# Nanobody variants against a DnaA C-terminal domain-containing protein

The target was a chromosomal replication initiator DnaA C-terminal domain-containing protein from the Cyanobacteriota/Melainabacteria group.

Target sequence: MQYSGRWYDADPRVSLAVSCLEKASPLTQRRLARAIIKKAKAMDVNAKDHHIGFFRRWYDESRALSLAMEYFRVSPPLLQRAIAEYLIAKLVNK

Starting nanobody (numbered sequentially along the chain): QVQLVESGGGLVQAGGSLRLSCAASGNIFKVSEVGWYRQTPGSQRELVATIFIARGSNAGNTNYVDSVKGRFTISGDNAKNTVYLQMSSLKPEDTAVYYCNLVTVSISSGGIYDYWGQGTQVTVSS

A model of the two together, with the target as the first chain:
């Protein structure tokens, strides 16, 4: 299987969560980035911290958000879905 | 429950165009995303395009897989509760079953639901 698009579009629920996050204010994005990292670390997910200063992805210009998205990406599918549902609740349901 | 009905598939020569439609039965949503996915036998479904729809008339942000950028356009018609995929400059590699997906947050329950259509075949002959 070749997936040349965004990694988070493989699961529609994850895709919706990321779309909501992209539309949020920078302050909200930073707060939720920290929450994503915390949730992933609590489930023993490990991700590389790479500070790549620009890039083609909408989240690459924020180091905190870029790291959070790396934790999100490498999380197992069930955890990705749980993180997605958390994000939707915070971004849509208050 | 929401039902999704895809239509507009068929046989077309390479270089041709088709427009797929995804009509949704009535719903009340806070926010939703509609995606077109495609699948060939023996492979996983792959994303083709998405459109993000938020309550309050925000125009939908769109996204495309690289292989279709510049050739395919996703759009919505709120009055008809329908999302379209306009496919142009079709290639044999675009041959697949195309599925519409809706992910949404219910206003009444706050729950998150996703729905899939039954699929529509697109066949691009060389």
């Amino acid at each position: 299987m070749q997936y040349s698009g965004r990694w988070y579009d493989a699961d529609p629920r994850v895709s919706l969560a990321v779309s909501c996050l992209e539309k949020a204010s920078p302050l909200t994005q930073r707060r939720l980035a920290r929450a994503i990292i915390k949730k992933a670390k609590a489930m023993d997910v490990n991700a590389k911290d790479h500070h790549i200063g620009f890039f083609r992805r909408w989240y690459d210009e924020s180091r905190a958000l870029s790291l959070a998205m790396e934790y999100f990406r490498v999380s197992p599918p069930l955890l990705q879905r749980a993180i997605a549902e958390y994000l939707i609740a915070k971004l849509v349901n208050k | 429950q929401v039902q999704l009905v895809e239509s507009g598939g068929g046989l077309v020569q390479a270089g041709g165009s088709l427009r797929l439609s995804c009509a949704a039965s009535g719903n009340i949503f806070k926010v939703s995303e509609v995606g077109w996915y495609r699948q060939t036998p023996g492979s996983q479904r792959e994303l083709v395009a998405t459109i993000f729809i938020a309550r309050g008339s925000n125009a939908g942000n769109t996204n495309y897989v690289d292989s279709v950028k510049g050739r395919f356009t996703i759009s919505g018609d709120n009055a008809k509760n329908t999302v379209y995929l306009q496919m142009s400059s079709l290639k044999p590699e675009d041959t697949a079953v195309y599925y519409c997906n809706l992910v949404t947050v219910s206003i009444s329950s706050g729950g998150i639901y996703d729905y899939w259509g039954q699929g529509t075949q697109v066949t691009v002959s060389s």

All structures were computed, and every statement about binding rests on a prediction of interface quality rather than a measurement.

## The surface around target Asp9, Pro12 and Arg13

Ser32Ala/Glu33Arg, in CDR1, was predicted to improve binding and became the parent. Glu33 had placed a negative charge near target Asp9. Arg33 removed that likely repulsion, kept the contacts with target Ser15 and Leu16 and added packing on Pro12, although the hydrogen bond to Ser19 and a few contacts elsewhere were lost. Position 32 only grazed target Leu16 either way, making the charge reversal the likelier cause.

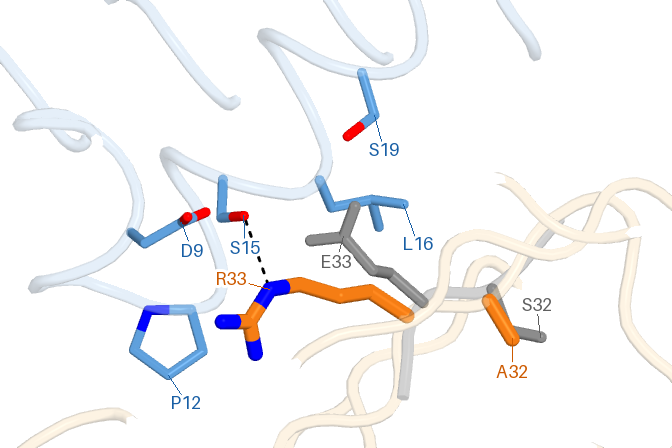
Glu33Arg and Ser32Ala near target Asp9, Pro12, Ser15, Leu16 and Ser19, with old side chains in gray, new ones in orange and target residues in blue. The close-ups each come from a single predicted structure, whose polar contacts are dashed; some don't hold up in repeat predictions, and the text doesn't count them.

Thr50His/Ile112Ala was inferior by the score. In CDR2, His50 formed hydrogen bonds to target Arg6 and Asp9, which threonine had hardly reached. In CDR3, Ile112 had packed against target Arg13, Glu85 and Ile88, whereas alanine kept only the Ile88 packing and gained a backbone hydrogen bond to Arg13. The lost side-chain packing may have outweighed the new polar contacts.

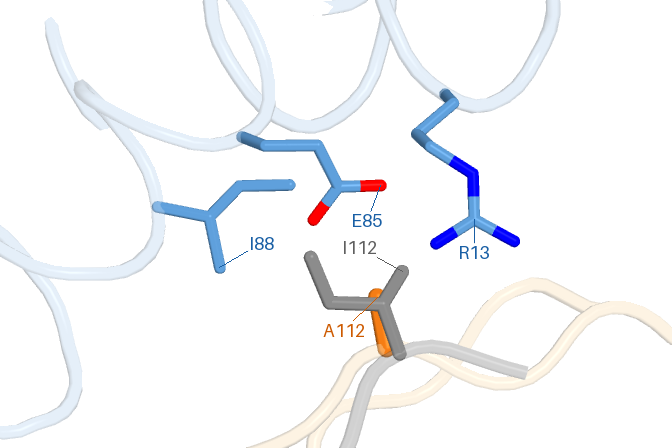
Ile112Ala beside target Arg13, Glu85 and Ile88.

The CDR3 pair Thr104Val/Asp114Glu was predicted to bind more tightly and was carried forward. Glu114 preserved the salt bridge to target Arg13 and also packed on Pro12, plausibly because of its extra methylene group. Position 104 had no persistent target contact before or after, though an indirect contribution could not be excluded.

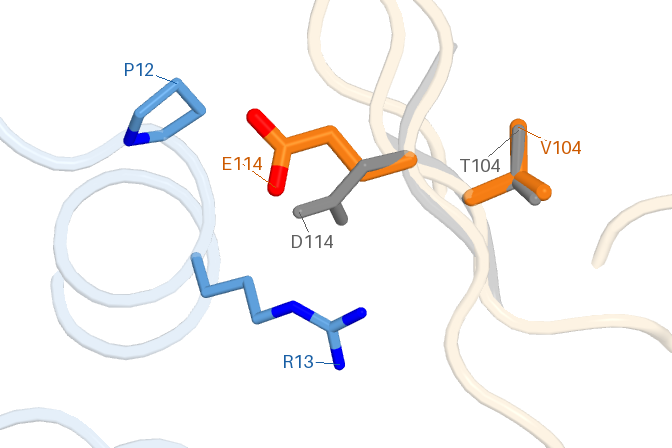
Asp114Glu and Thr104Val, shown with target Pro12 and Arg13.

Ala32Leu/Arg33Trp was predicted to impair binding severely, and no reliable complex was obtained. In the parent, Arg33 by now formed a salt bridge with target Asp9 alongside its contacts with Pro12, Ser15 and Leu16. Tryptophan could not supply that charge, and two bulkier neighboring side chains may have been hard to accommodate against the helix.

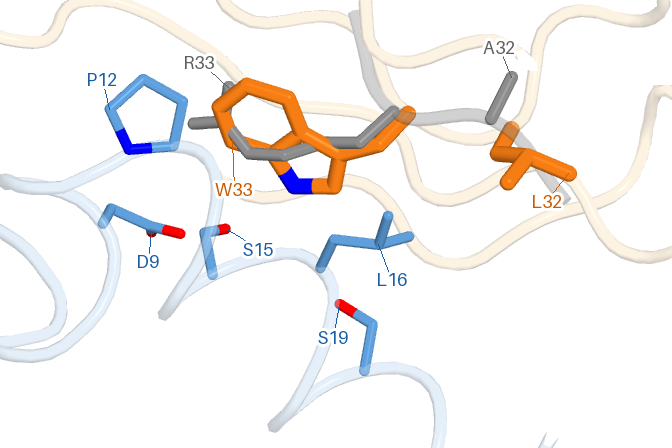
Arg33Trp and Ala32Leu laid onto the parent's pose, near target Asp9, Pro12, Ser15, Leu16 and Ser19.

## Target Ile88, Lys23 and the C-terminal end

Val105Ile/Ile112Asn, both in CDR3, was far inferior by the score and could not be placed on the target with confidence. Val105 had packed on target Val92, and Ile112 on Arg13, Glu85 and Ile88. Polar asparagine probably suited that packing role poorly, but the added bulk at position 105 could also have been responsible.

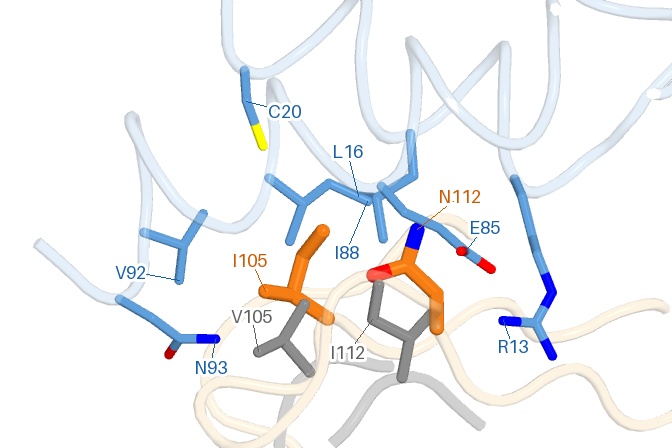
Val105Ile and Ile112Asn laid onto the parent's pose, with target residues including Arg13, Glu85, Ile88 and Val92.

Ile28Ser/Ala54Glu/Ser108Gly was predicted to be helpful and replaced the parent. Ala54 in CDR2 had made no lasting contact, whereas Glu54 formed a salt bridge with target Lys23. Positions 28 in CDR1 and 108 in CDR3 stayed out of steady contact, and binder Val105 gained packing on target Ile88. The new charge pair offered the most direct explanation, although it was not tested alone.

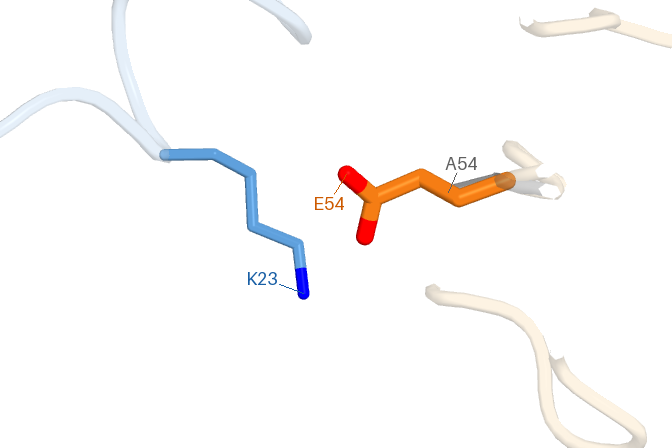
Ala54Glu next to target Lys23.

Lys30Arg/Ser57Gly/Gly110Thr was predicted to bind more weakly. Lys30 in CDR1 had packed on target Val92 and hydrogen-bonded to Asn93; arginine kept the packing and bonded to the backbone of Asn93 and Lys94. In CDR3, Thr110 lost the backbone hydrogen bond that glycine had made to target Asn93, while position 57 in CDR2 remained out of contact. The salt bridge from binder Glu54 and the packing of Val105 on target Ile88 also disappeared.

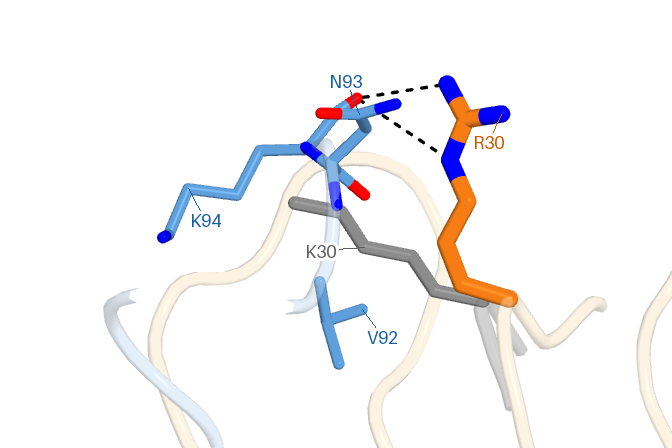
Lys30Arg beside target Val92, Asn93 and Lys94.

Arg55Ala/Gly110Thr was predicted to be harmless but offered no advantage, so the parent was retained. Position 55 in CDR2 had no stable contact in either form. This time Thr110 kept the backbone hydrogen bond to target Asn93 and packed on it too. New contacts with target Cys20 and Arg13 may have been offset by the loss of binder Glu54's salt bridge and of Val105's packing on target Ile88.

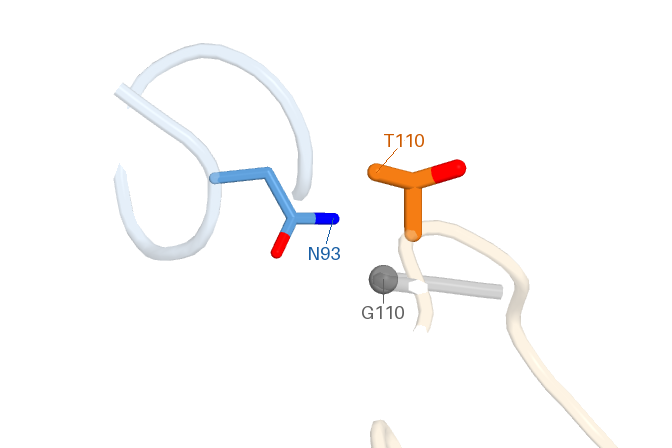
Gly110Thr next to target Asn93.

## The target's Asp9 and Asn93 margins

Thr50His/Asn101His/Gly110Ser left predicted binding essentially unchanged and was not adopted. His50 packed on target Asp9 and hydrogen-bonded to it, but binder Arg33, Tyr37 and Leu47 all lost their contacts with that residue. Histidine thus appeared to exchange one set of Asp9 interactions for another. In CDR3, His101 packed on target Pro12 as asparagine had, and Ser110 preserved the backbone bond to Asn93.

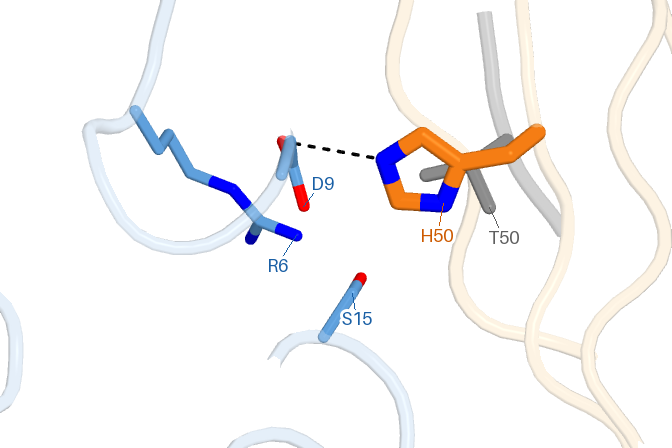
Thr50His among target Arg6, Asp9 and Ser15.

Lys30Arg/Gly110Thr was predicted to be harmful. Arg30 still packed on target Val92 but hydrogen-bonded to its backbone instead of to Asn93, and Thr110 barely reached Asn93. Both variants carrying Arg30 had fallen behind the parent, whereas Thr110 had been tolerated alongside Lys30. This suggested that the larger guanidinium group disturbed the arrangement around the target's C-terminal end, at least in combination with Thr110.

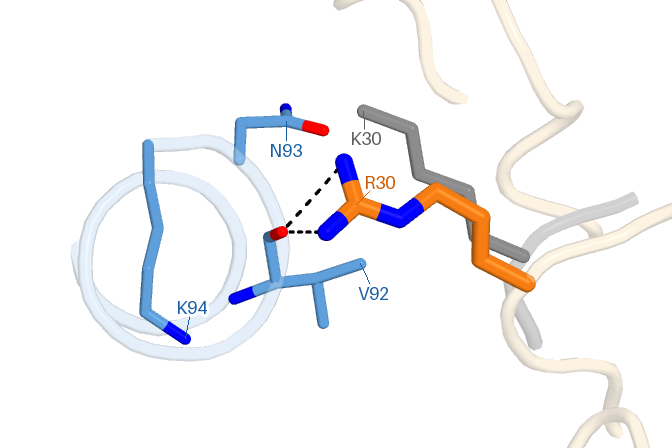
Lys30Arg, shown with target Val92, Asn93 and Lys94.

For Arg33Tyr/Ile112Gly, predicted binding was much weaker, and the model found no dependable pose. Tyrosine removed the charge that paired with target Asp9, while glycine removed the whole side chain that lay against Arg13, Glu85 and Ile88. Either loss might have been sufficient.

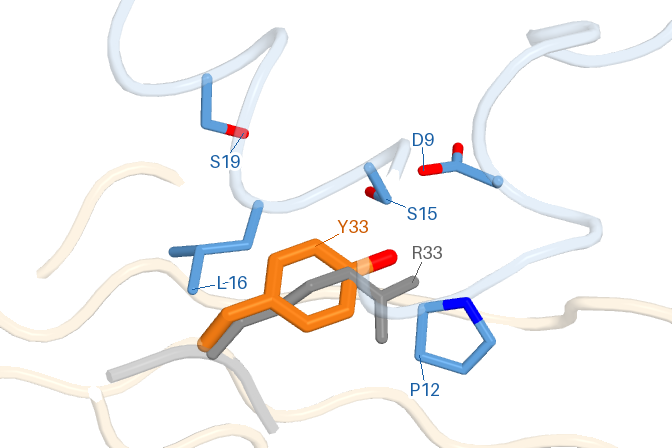
Arg33Tyr laid onto the parent's pose, near target Asp9, Pro12, Ser15, Leu16 and Ser19.

Gly110Thr/Tyr113Ser was superior by the score and became the new parent. Thr110 again added packing to the backbone hydrogen bond with target Asn93, and position 113 in CDR3 made no steady contact as either residue. Binder Val31 gained target Cys20, and Val103 and Ile112 gained contacts with Arg13, although Tyr37 lost its bond to the Asp9 backbone and Val105 left Val92. Similar gains had brought no benefit in Arg55Ala/Gly110Thr, but here binder Glu54 kept its salt bridge and Val105 stayed on target Ile88. Ser113 may have helped indirectly through the loop's conformation.

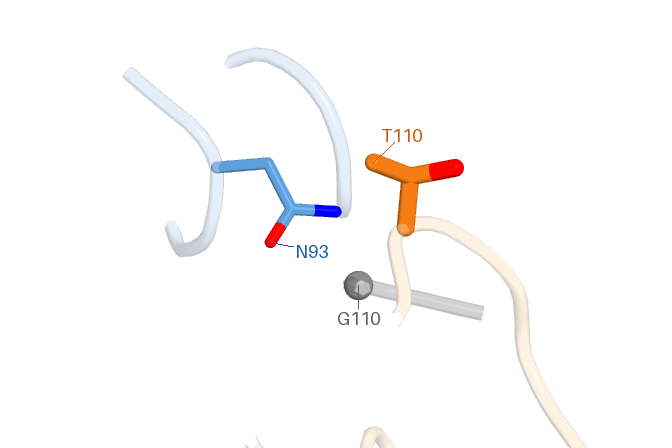
Gly110Thr against target Asn93.

## The hydrophobic face around target Leu16 and its borders

Phe52Met/Glu114Ile was predicted to be very harmful, with no trustworthy binding mode. Phe52 in CDR2 had covered target Leu16, Ser19, Cys20 and Lys23, a broad surface that flexible methionine might fill less well than a flat ring. Isoleucine at position 114 could not maintain the salt bridge to target Arg13. The two effects could not be separated.

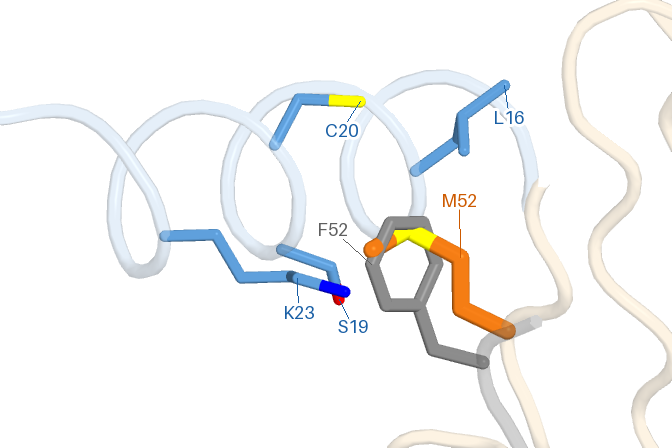
Phe52Met beside target Leu16, Ser19, Cys20 and Lys23.

Thr110Met/Gly111Leu, in CDR3, was predicted to bind far more weakly. Met110 gave up both contacts with target Asn93 and packed on Ile88 and Ala89 instead. Gly111 had brushed target Glu85, whereas leucine found no steady partner. Binder Val31, Val103 and Val105 lost packing on target Cys20, Arg13 and Ile88, respectively, suggesting that the larger side chains shifted the loop and its neighbors.

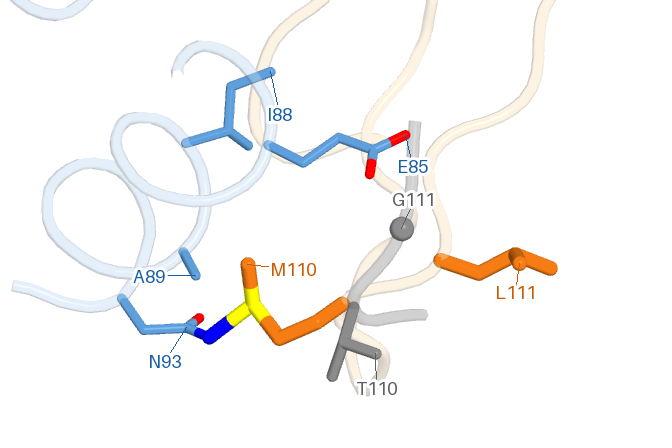
Thr110Met and Gly111Leu near target Glu85, Ile88, Ala89 and Asn93.

Val31Pro/Arg33Ile/Val105Leu was greatly inferior by the score, and its position on the target was uncertain. Val31 in CDR1 had packed on target Leu16, Cys20 and Val92, and proline may have distorted the backbone there. Ile33 could make neither the salt bridge to target Asp9 nor a side-chain hydrogen bond to Ser15, and Leu105 enlarged a residue already resting on Ile88.

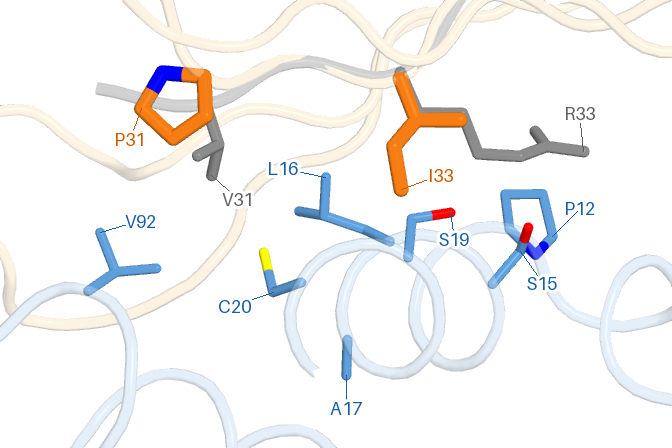
Arg33Ile and Val31Pro laid onto the parent's pose, with target residues including Pro12, Ser15, Leu16, Cys20 and Val92.

Lys30Val/Val103Ile was predicted to impair binding substantially. Val30 kept the packing on target Val92 but could not hydrogen-bond to Asn93. Binder Thr110 also lost Asn93, and Val105 moved from target Ile88 to Val92. In CDR3, Ile103 touched target Pro12, Arg13 and Leu16 just as valine had. The loss of anchoring at Asn93 was the more visible change, although crowding by the extra carbon at position 103 remained possible.

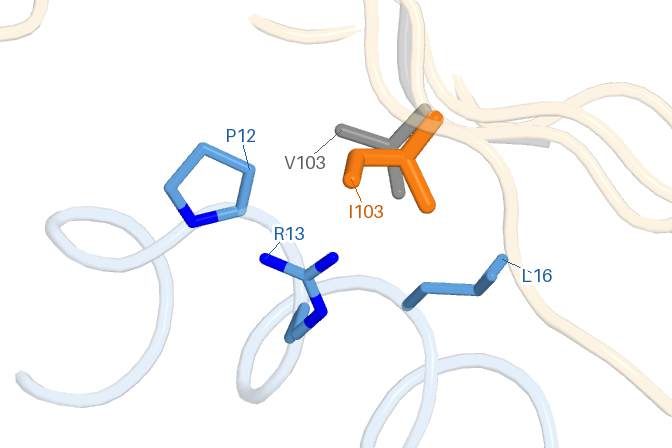
Val103Ile against target Pro12, Arg13 and Leu16.

With Val31Glu/Val103Asn/Gly111Met, predicted binding fell sharply and no convincing complex emerged. Both valines had packed on target Leu16, so the mutations would have put a charge and a polar amide against a largely nonpolar surface, probably at a cost in desolvation. Met111 also added bulk where glycine had lain close to target Glu85.

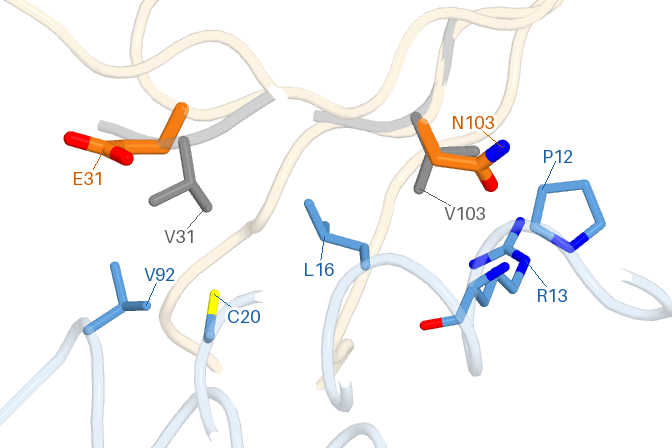
Val31Glu and Val103Asn laid onto the parent's pose, near target Pro12, Arg13, Leu16, Cys20 and Val92.

## The complete interface

The best design was the parent established by Gly110Thr/Tyr113Ser. It carried Ile28Ser/Ser32Ala/Glu33Arg/Ala54Glu/Thr104Val/Ser108Gly/Gly110Thr/Tyr113Ser/Asp114Glu, had a confidently modelled interface and was predicted to bind far more tightly than the starting nanobody.

Final sequence: QVQLVESGGGLVQAGGSLRLSCAASGNSFKVARVGWYRQTPGSQRELVATIFIERGSNAGNTNYVDSVKGRFTISGDNAKNTVYLQMSSLKPEDTAVYYCNLVVVSIGSTGISEYWGQGTQVTVSS

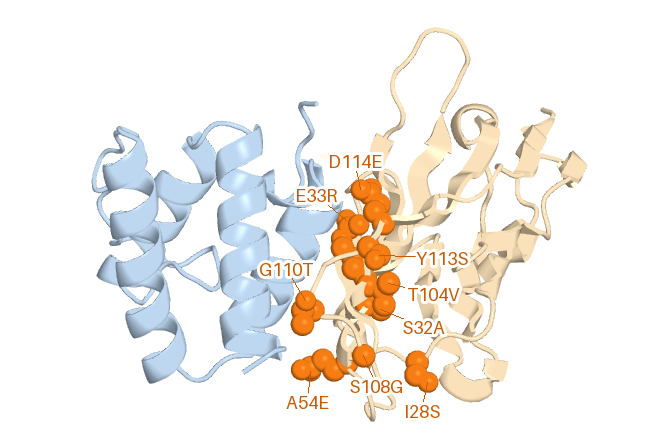
The final complex, with the target in pale blue, the binder in pale orange and side chains that differ from the start as orange spheres.

The predictions favored a nonpolar center bordered by complementary charges. Binder Val31, Phe52 and Val103 covered target Leu16 and its neighbors, while Val105 and Ile112 packed on target Ile88, calling for compact aliphatic side chains and an aromatic ring at position 52. Around them, binder Arg33 paired with target Asp9, Glu54 with Lys23, and Glu114 with Arg13. Target Asn93 was held by binder Lys30 and by the backbone at position 110, where glycine, serine and threonine were all tolerated.

The predictions disfavored variants that replaced Arg33 or Glu114 with uncharged residues, shortened Ile112, made the central valines polar, exchanged Lys30 or put bulky side chains at positions 110 and 111. Even modest enlargement of Val103 or Val105 appeared only in poorly ranked variants. Because mutations always came in combination, these preferences remained inferences about individual positions.